# Fitting an antibody to a basic patch on an arabinanase domain

Arginine and lysine carry positive charges at the ends of long, partly greasy side chains. A binder facing a cluster of them can pair the charges, offer neutral hydrogen bonds or lie against the stems. That is the problem posed by a patch of strands and loops on this target, an extracellular endo-alpha-(1->5)-L-arabinanase C-terminal domain-containing protein from unclassified Gemmatimonadota.

Target: MRPLLLSTIVLATAYAGAASAQNIKRSDLAGTWEVKTDSGVASVIRVSANGKRWTLAFAGRKPIALRVVASGGDSIVLQAGRFPSVLRPGQTVTRLREVGHFTGDAVTGTYEAHYAKGGVLNGTFSGTRKTK

Starting antibody Fv: VH: DVQLQESGPSLVKPSQTLSLTCSVTGDTKSIDDWSWIRKFPGNRLEYMGYVFDHDYSEYNPSLKSRISITRDTSKNQYYLDLNSVTTEDTATYYCANGDLLYWGQGTLVTVSA VL: DIVLTQSPATLSVTPGNSVSLSCRASQSVGSDLHWYQQKSHESPRLLIKAASTRASGIPSRFSGSGSGTDFTLSINSVETEDFGMYFCQQDSTQLPTFGGGTKLEIK

Here is the predicted structure of the unmutated complex.
Amino acid sequence: MRPLLLSTIVLATAYAGAASAQNIKRSDLAGTWEVKTDSGVASVIRVSANGKRWTLAFAGRKPIALRVVASGGDSIVLQAGRFPSVLRPGQTVTRLREVGHFTGDAVTGTYEAHYAKGGVLNGTFSGTRKTK
Amino acid sequence: DVQLQESGPSLVKPSQTLSLTCSVTGDTKSIDDWSWIRKFPGNRLEYMGYVFDHDYSEYNPSLKSRISITRDTSKNQYYLDLNSVTTEDTATYYCANGDLLYWGQGTLVTVSA
Amino acid sequence: DIVLTQSPATLSVTPGNSVSLSCRASQSVGSDLHWYQQKSHESPRLLIKAASTRASGIPSRFSGSGSGTDFTLSINSVETEDFGMYFCQQDSTQLPTFGGGTKLEIK
């Protein structure tokens, strides 16, 4: 972060996060993203050519919808509905919320998994785009 | 550069399944989702659903128990199946790409005894 | 789902005059609002994408404006070929929705 002016004049400095001044176009994210969580759960995110269709698939499972809820800067907020938990066999995730930060062919982010029993699991994920 | 053409019956009886085919020609390399839309008498448009890639579909909730949209991965074709039709399903049916930029000519399907 | 309300339902205009068509969304769609023209017995034709960008081959007399919930399609100096139906469409959600349409007719 630039030093803020201690003087009476506000100086604009270059932000370390120059990417936050440019919004990512969802169509620039088109392709297949291989993603892994901090607990080792692997998944594939597919993004359509126009960036409007997003799906999430865990290994051996059919894809489910992944809705874009918000976007800004380098970040995309994503949400998936109900699915059987990978980490907690026999339990159901009722809502998955993810915040992904995209740079080129890399993504890093955080997730919140909300369970039918009422618990919330937080974690991180990272991934790379393997096909466009 | 991309052309779409609907084909199928123009008359279907109530309770039957309406089955339509969309045939696609041209450069589809950058197109990965495909839609069906219908226009009712009175000029109301309804988005029916889509298939993304070849393995994910999503449908208008008003149709979800009756509709299937599928794609043959070996052909440049995708399909609409609408079960248990009534006279209220009389409409002009269009296929289109996901951006709704390329549209077929449309095919009028009348549901009548 | 997001409801798009178009007004007026019918707009009568003498060729040469300018008109504005309104589309209001029940919740914000950002710039994910598009305009289509449909003439009798034809397929819909994209006019304006992303609120304000003219599609390829669309005459400059067509323009779009707005963001969020309030959108306008403007046609400067209406020509006889412009009569027909106009629809707004949003794709900010997984399933797009269409407005009810505005009929542009002569007079």

All structures and binding effects here are computed, not measured. Numbering is sequential along each chain. Binder residues are marked VH or VL, and unmarked residues are the target's. Each variant is made from, and compared with, the best design so far.

## VH Y56F

Q: VH Y56, in CDR-H2, lies against T55, P63, I64 and A65. True or false: phenylalanine would boost affinity.

A: True, predicted affinity goes up, and the mutation is kept. The ring touches the same residues, so this largely nonpolar surface probably suits it better without a hydroxyl.

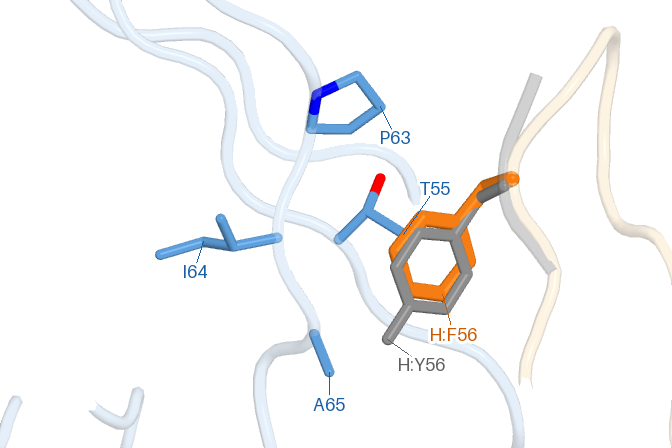
VH Y56F beside T55, P63, I64 and A65, with the old side chain gray, the new one orange and target residues blue. Throughout, dashed lines are the polar contacts of just the one model drawn; the description keeps to bonds found in a majority of the models.

## VL D91N and S92Y

Q: In CDR-L3, VL D91 rests against K52 in a salt bridge, while VL S92 has no lasting target contact. I only have budget for variants that improve binding. Does VL D91N with S92Y qualify?

A: It qualifies; predicted binding rises greatly, and both mutations carry forward. VL N91 hydrogen-bonds to K52 through its backbone and side chain, while VL Y92 makes no steady contact. The VL T93 backbone also bonds to K52, VL D32 loses its salt bridge to that lysine, and VH H54 engages R46. Neutral partners may suit K52 better here, though neither mutation can be credited alone.

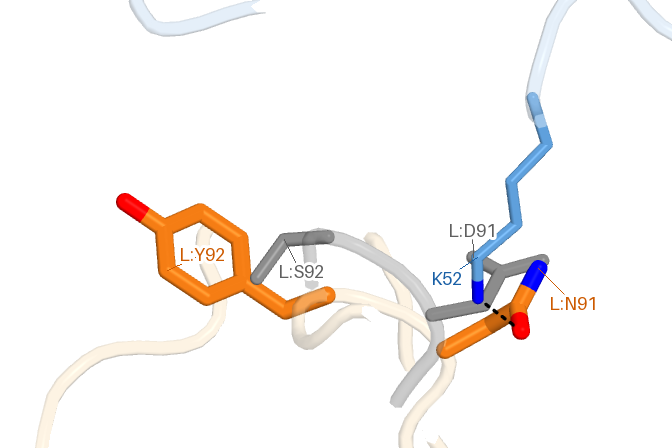
VL D91N and S92Y, shown with K52.

## VL N91D and Q94P

Q: VL N91 holds K52, while VL Q94 touches R67 and bonds to R53 through its backbone. Tell me whether VL N91D with Q94P affects binding.

A: It seems to: predicted binding weakens. The K52 salt bridges return at the expense of its hydrogen bonds, and VH H54 releases R46. Proline keeps the R53 bond but leaves R67. Either mutation could be responsible.

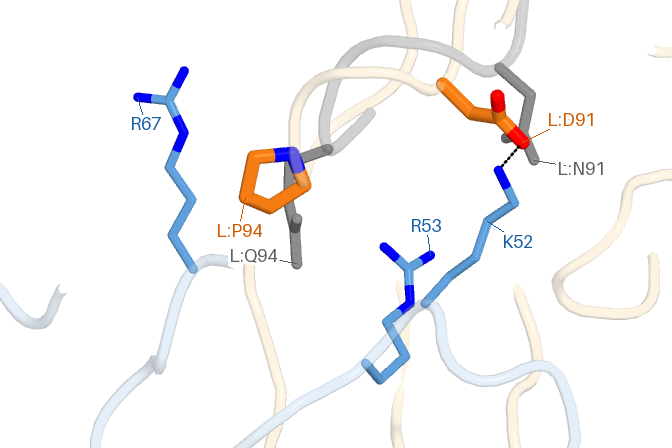
VL N91D and Q94P with K52, R53 and R67.

## VH H54Y

Q: VH H54, in CDR-H2, leans on R46 and hydrogen-bonds to it. Does tyrosine sacrifice binding strength?

A: Yes, much predicted strength is sacrificed. Tyrosine finds no stable contact, the pose shifts, and VL N91 loses its side-chain bond to K52. The larger ring may fit this loop poorly.

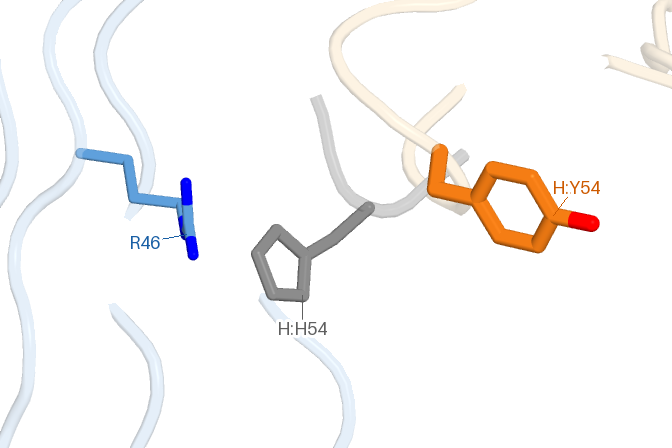
VH H54Y, shown with R46.

## VH D53E and VL Q94D

Q: VH D53, in CDR-H2, forms a salt bridge with R46, and VL Q94 contacts R53 and R67. Does VH D53E with VL Q94D weaken or strengthen binding?

A: It sharply weakens predicted binding. Those contacts survive, and salt bridges form from VL D94 to R67 and from VL D32 to K52. However, K52 loses its bonds to the VL N91 side chain and VL T93 backbone, a loss that extra charge pairs apparently cannot repay.

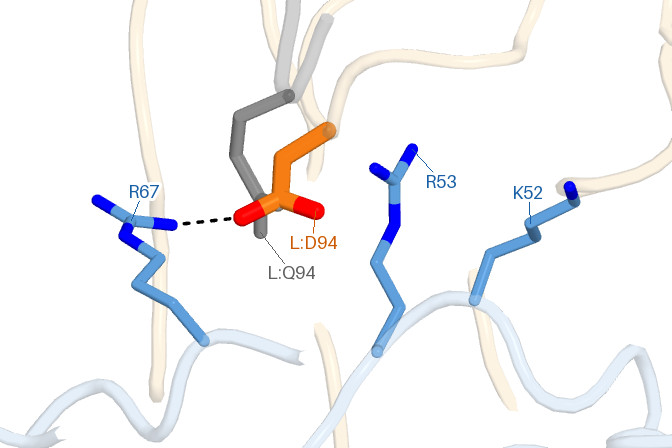
VL Q94D with K52, R53 and R67.

## VL Q94W

Q: VL Q94 lies along R67, its backbone bonded to R53. True or false: tryptophan would boost affinity.

A: False; predicted affinity falls steeply. No reliable binding arrangement emerges, so crowding by the bulky ring is only a guess.

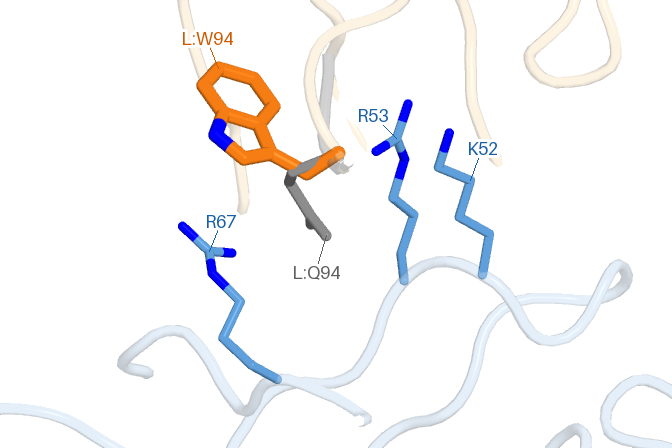
VL Q94W laid onto the earlier design's pose, with K52, R53 and R67.

## VH D33I

Q: VH D33, in CDR-H1, sits against R53 and pairs with its charge. Does isoleucine qualify for a budget limited to better binders?

A: It doesn't; predicted binding drops heavily, and the antibody cannot be placed with confidence. Isoleucine probably leaves R53 without a needed countercharge.

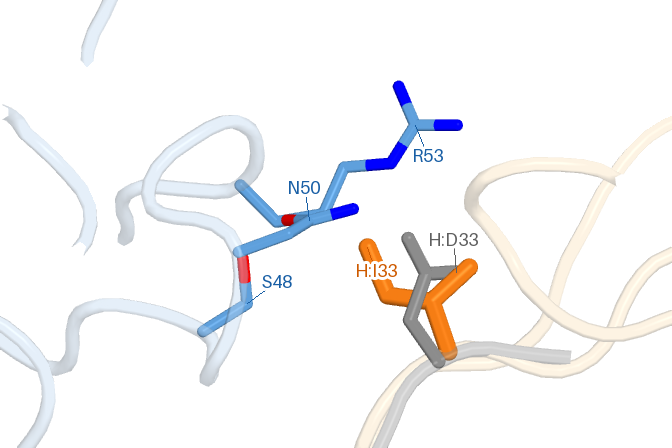
VH D33I laid onto the earlier design's pose, with S48, N50 and R53.

## VH S30D and Y50D

Q: VH S30, in CDR-H1, grazes A49, and VH Y50, in CDR-H2, presses against R53. Tell me whether aspartate at both positions affects binding.

A: It seems to: predicted binding weakens greatly, and the pose is uncertain. Losing the aromatic surface beside R53 is a plausible cause, but the mutations' effects cannot be separated.

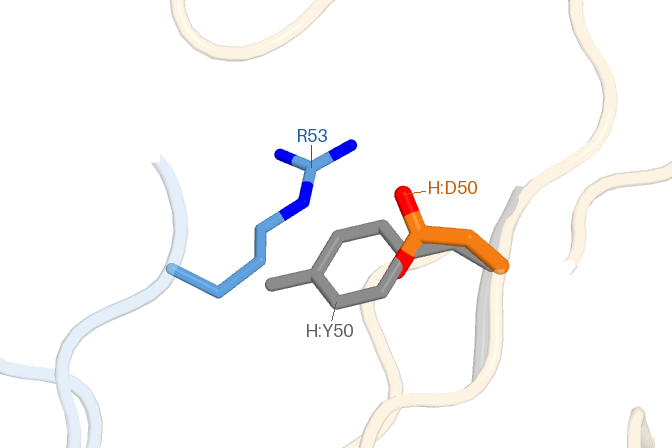
VH Y50D laid onto the earlier design's pose, with R53.

## VH G98Y

Q: VH G98, in CDR-H3, only brushes N50. Does tyrosine sacrifice binding strength?

A: Yes, the predicted loss is large, and no dependable pose is found. This spot may lack room for a side chain, or the loop may need glycine's backbone freedom.

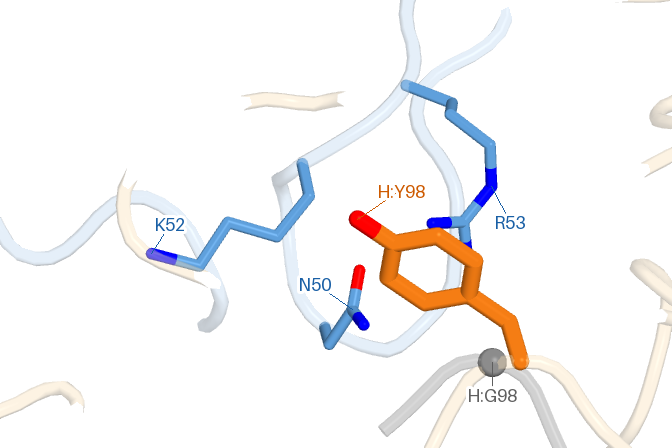
VH G98Y with N50, K52 and R53.

## VL T93N

Q: VL T93, in CDR-L3, bonds to K52 through its backbone. Does asparagine weaken or strengthen binding?

A: It weakens modelled binding severely. Asparagine bonds to the V68 backbone, the VL Y92 backbone bonds to R26, and VL D32 pairs with K52 again. Meanwhile, VL positions 91 and 93 lose their hydrogen bonds to K52. Threonine may shape the loop that presents those bonds.

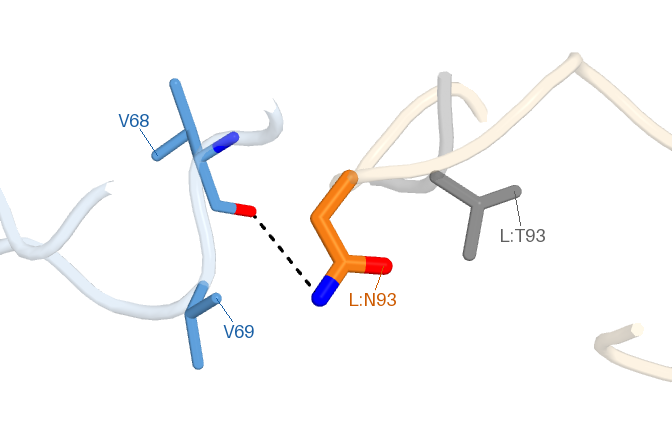
VL T93N with V68 and V69, the old binder laid onto the new pose.

## VH G98V

Q: VH G98 sits at the fringe of N50. True or false: valine would boost affinity.

A: False; computed affinity plunges, leaving no trustworthy pose. Valine is much smaller than tyrosine yet also fares badly, which suggests very little space or a need for glycine itself.

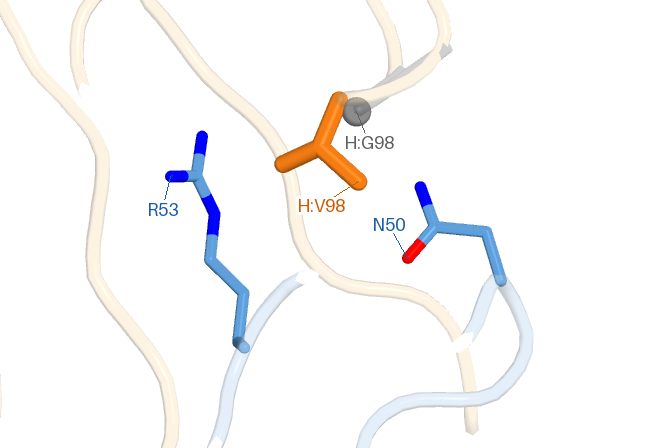
VH G98V laid onto the earlier design's pose, with N50 and R53.

## VH Y50W

Q: VH Y50 flanks R53. If I can only afford variants that improve binding, does tryptophan qualify?

A: It doesn't; predicted binding goes far down. Tryptophan still lies against R53, while VH H54 loses its hydrogen bond to R46. These contacts do not readily explain so large a drop.

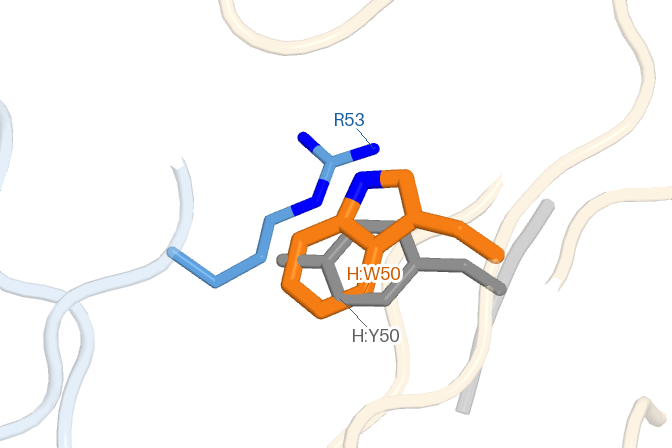
VH Y50W beside R53.

## VH H54P

Q: VH H54 touches R46 and hydrogen-bonds to it. Tell me whether proline affects binding.

A: It seems to: predicted binding improves, and the mutation is kept. Proline hardly reaches R46, and VH D53 trades its salt bridge with that arginine for a backbone hydrogen bond. Tyrosine and proline both give up the histidine's bond, with opposite results, so loop shape probably matters more than that contact.

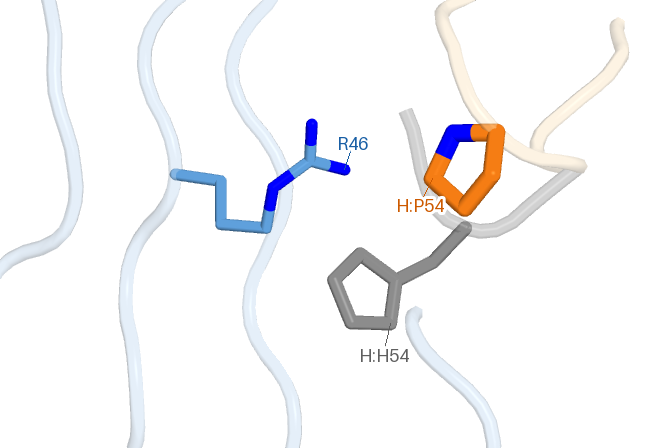
VH H54P, shown with R46.

## VL T93L

Q: The VL T93 backbone still bonds to K52. Does leucine sacrifice binding strength?

A: Yes, predicted strength falls a long way. Leucine just skims V68, and K52 loses its bonds to this backbone and the VL N91 side chain, pairing with VL D32 instead. As with asparagine, removing the beta-branched threonine may rearrange the loop.

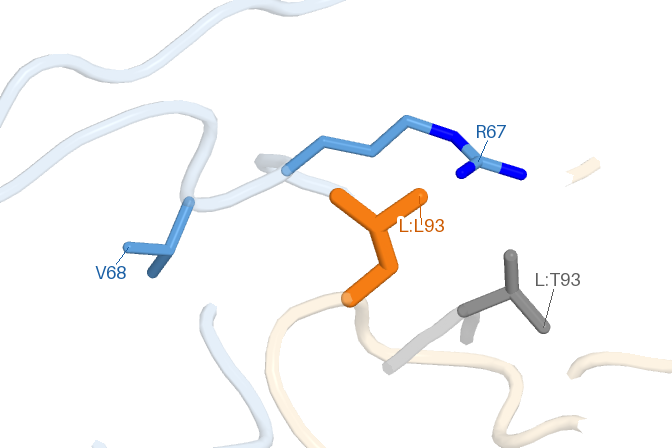
VL T93L with R67 and V68.

## What this target wants

The best design overall carries VH H54P and Y56F with VL D91N and S92Y. It is predicted to bind far better than the start, with a confidently modelled interface.

Final design: VH: DVQLQESGPSLVKPSQTLSLTCSVTGDTKSIDDWSWIRKFPGNRLEYMGYVFDPDFSEYNPSLKSRISITRDTSKNQYYLDLNSVTTEDTATYYCANGDLLYWGQGTLVTVSA VL: DIVLTQSPATLSVTPGNSVSLSCRASQSVGSDLHWYQQKSHESPRLLIKAASTRASGIPSRFSGSGSGTDFTLSINSVETEDFGMYFCQQNYTQLPTFGGGTKLEIK

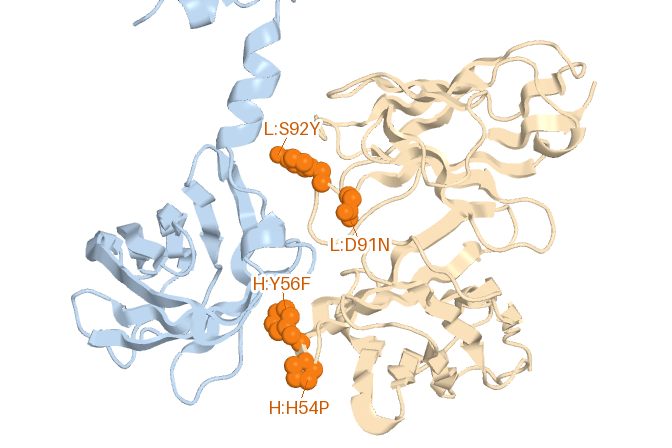
The final complex, with the target pale blue, the binder pale orange and side chains that differ from the start as orange spheres.

The predictions favor different treatment for each basic residue. R53 takes an acid at VH D33, tyrosines at VH Y47 and Y50, and a backbone bond from VL Q94. K52 appears best served by neutral hydrogen bonds from VL N91 and the VL T93 backbone. R46 meets the VH D53 backbone, with proline favored next door, while R67 forms a salt bridge with VH E58.

Around these, the VH F52 ring covers R46, S48, R53 and T55, and phenylalanine at VH 56 suits the patch near P63. Aspartates at VH 32 and 99 hydrogen-bond to the A49 backbone and to N50, respectively.

The predictions also favor keeping glycine at VH 98, threonine at VL 93 and the charge at VH 33, and avoiding larger rings at VH 50, VH 54 and VL 94. They give no support to adding acids simply because the site is basic: every variant that adds one is predicted to bind worse, although each carries more than one mutation.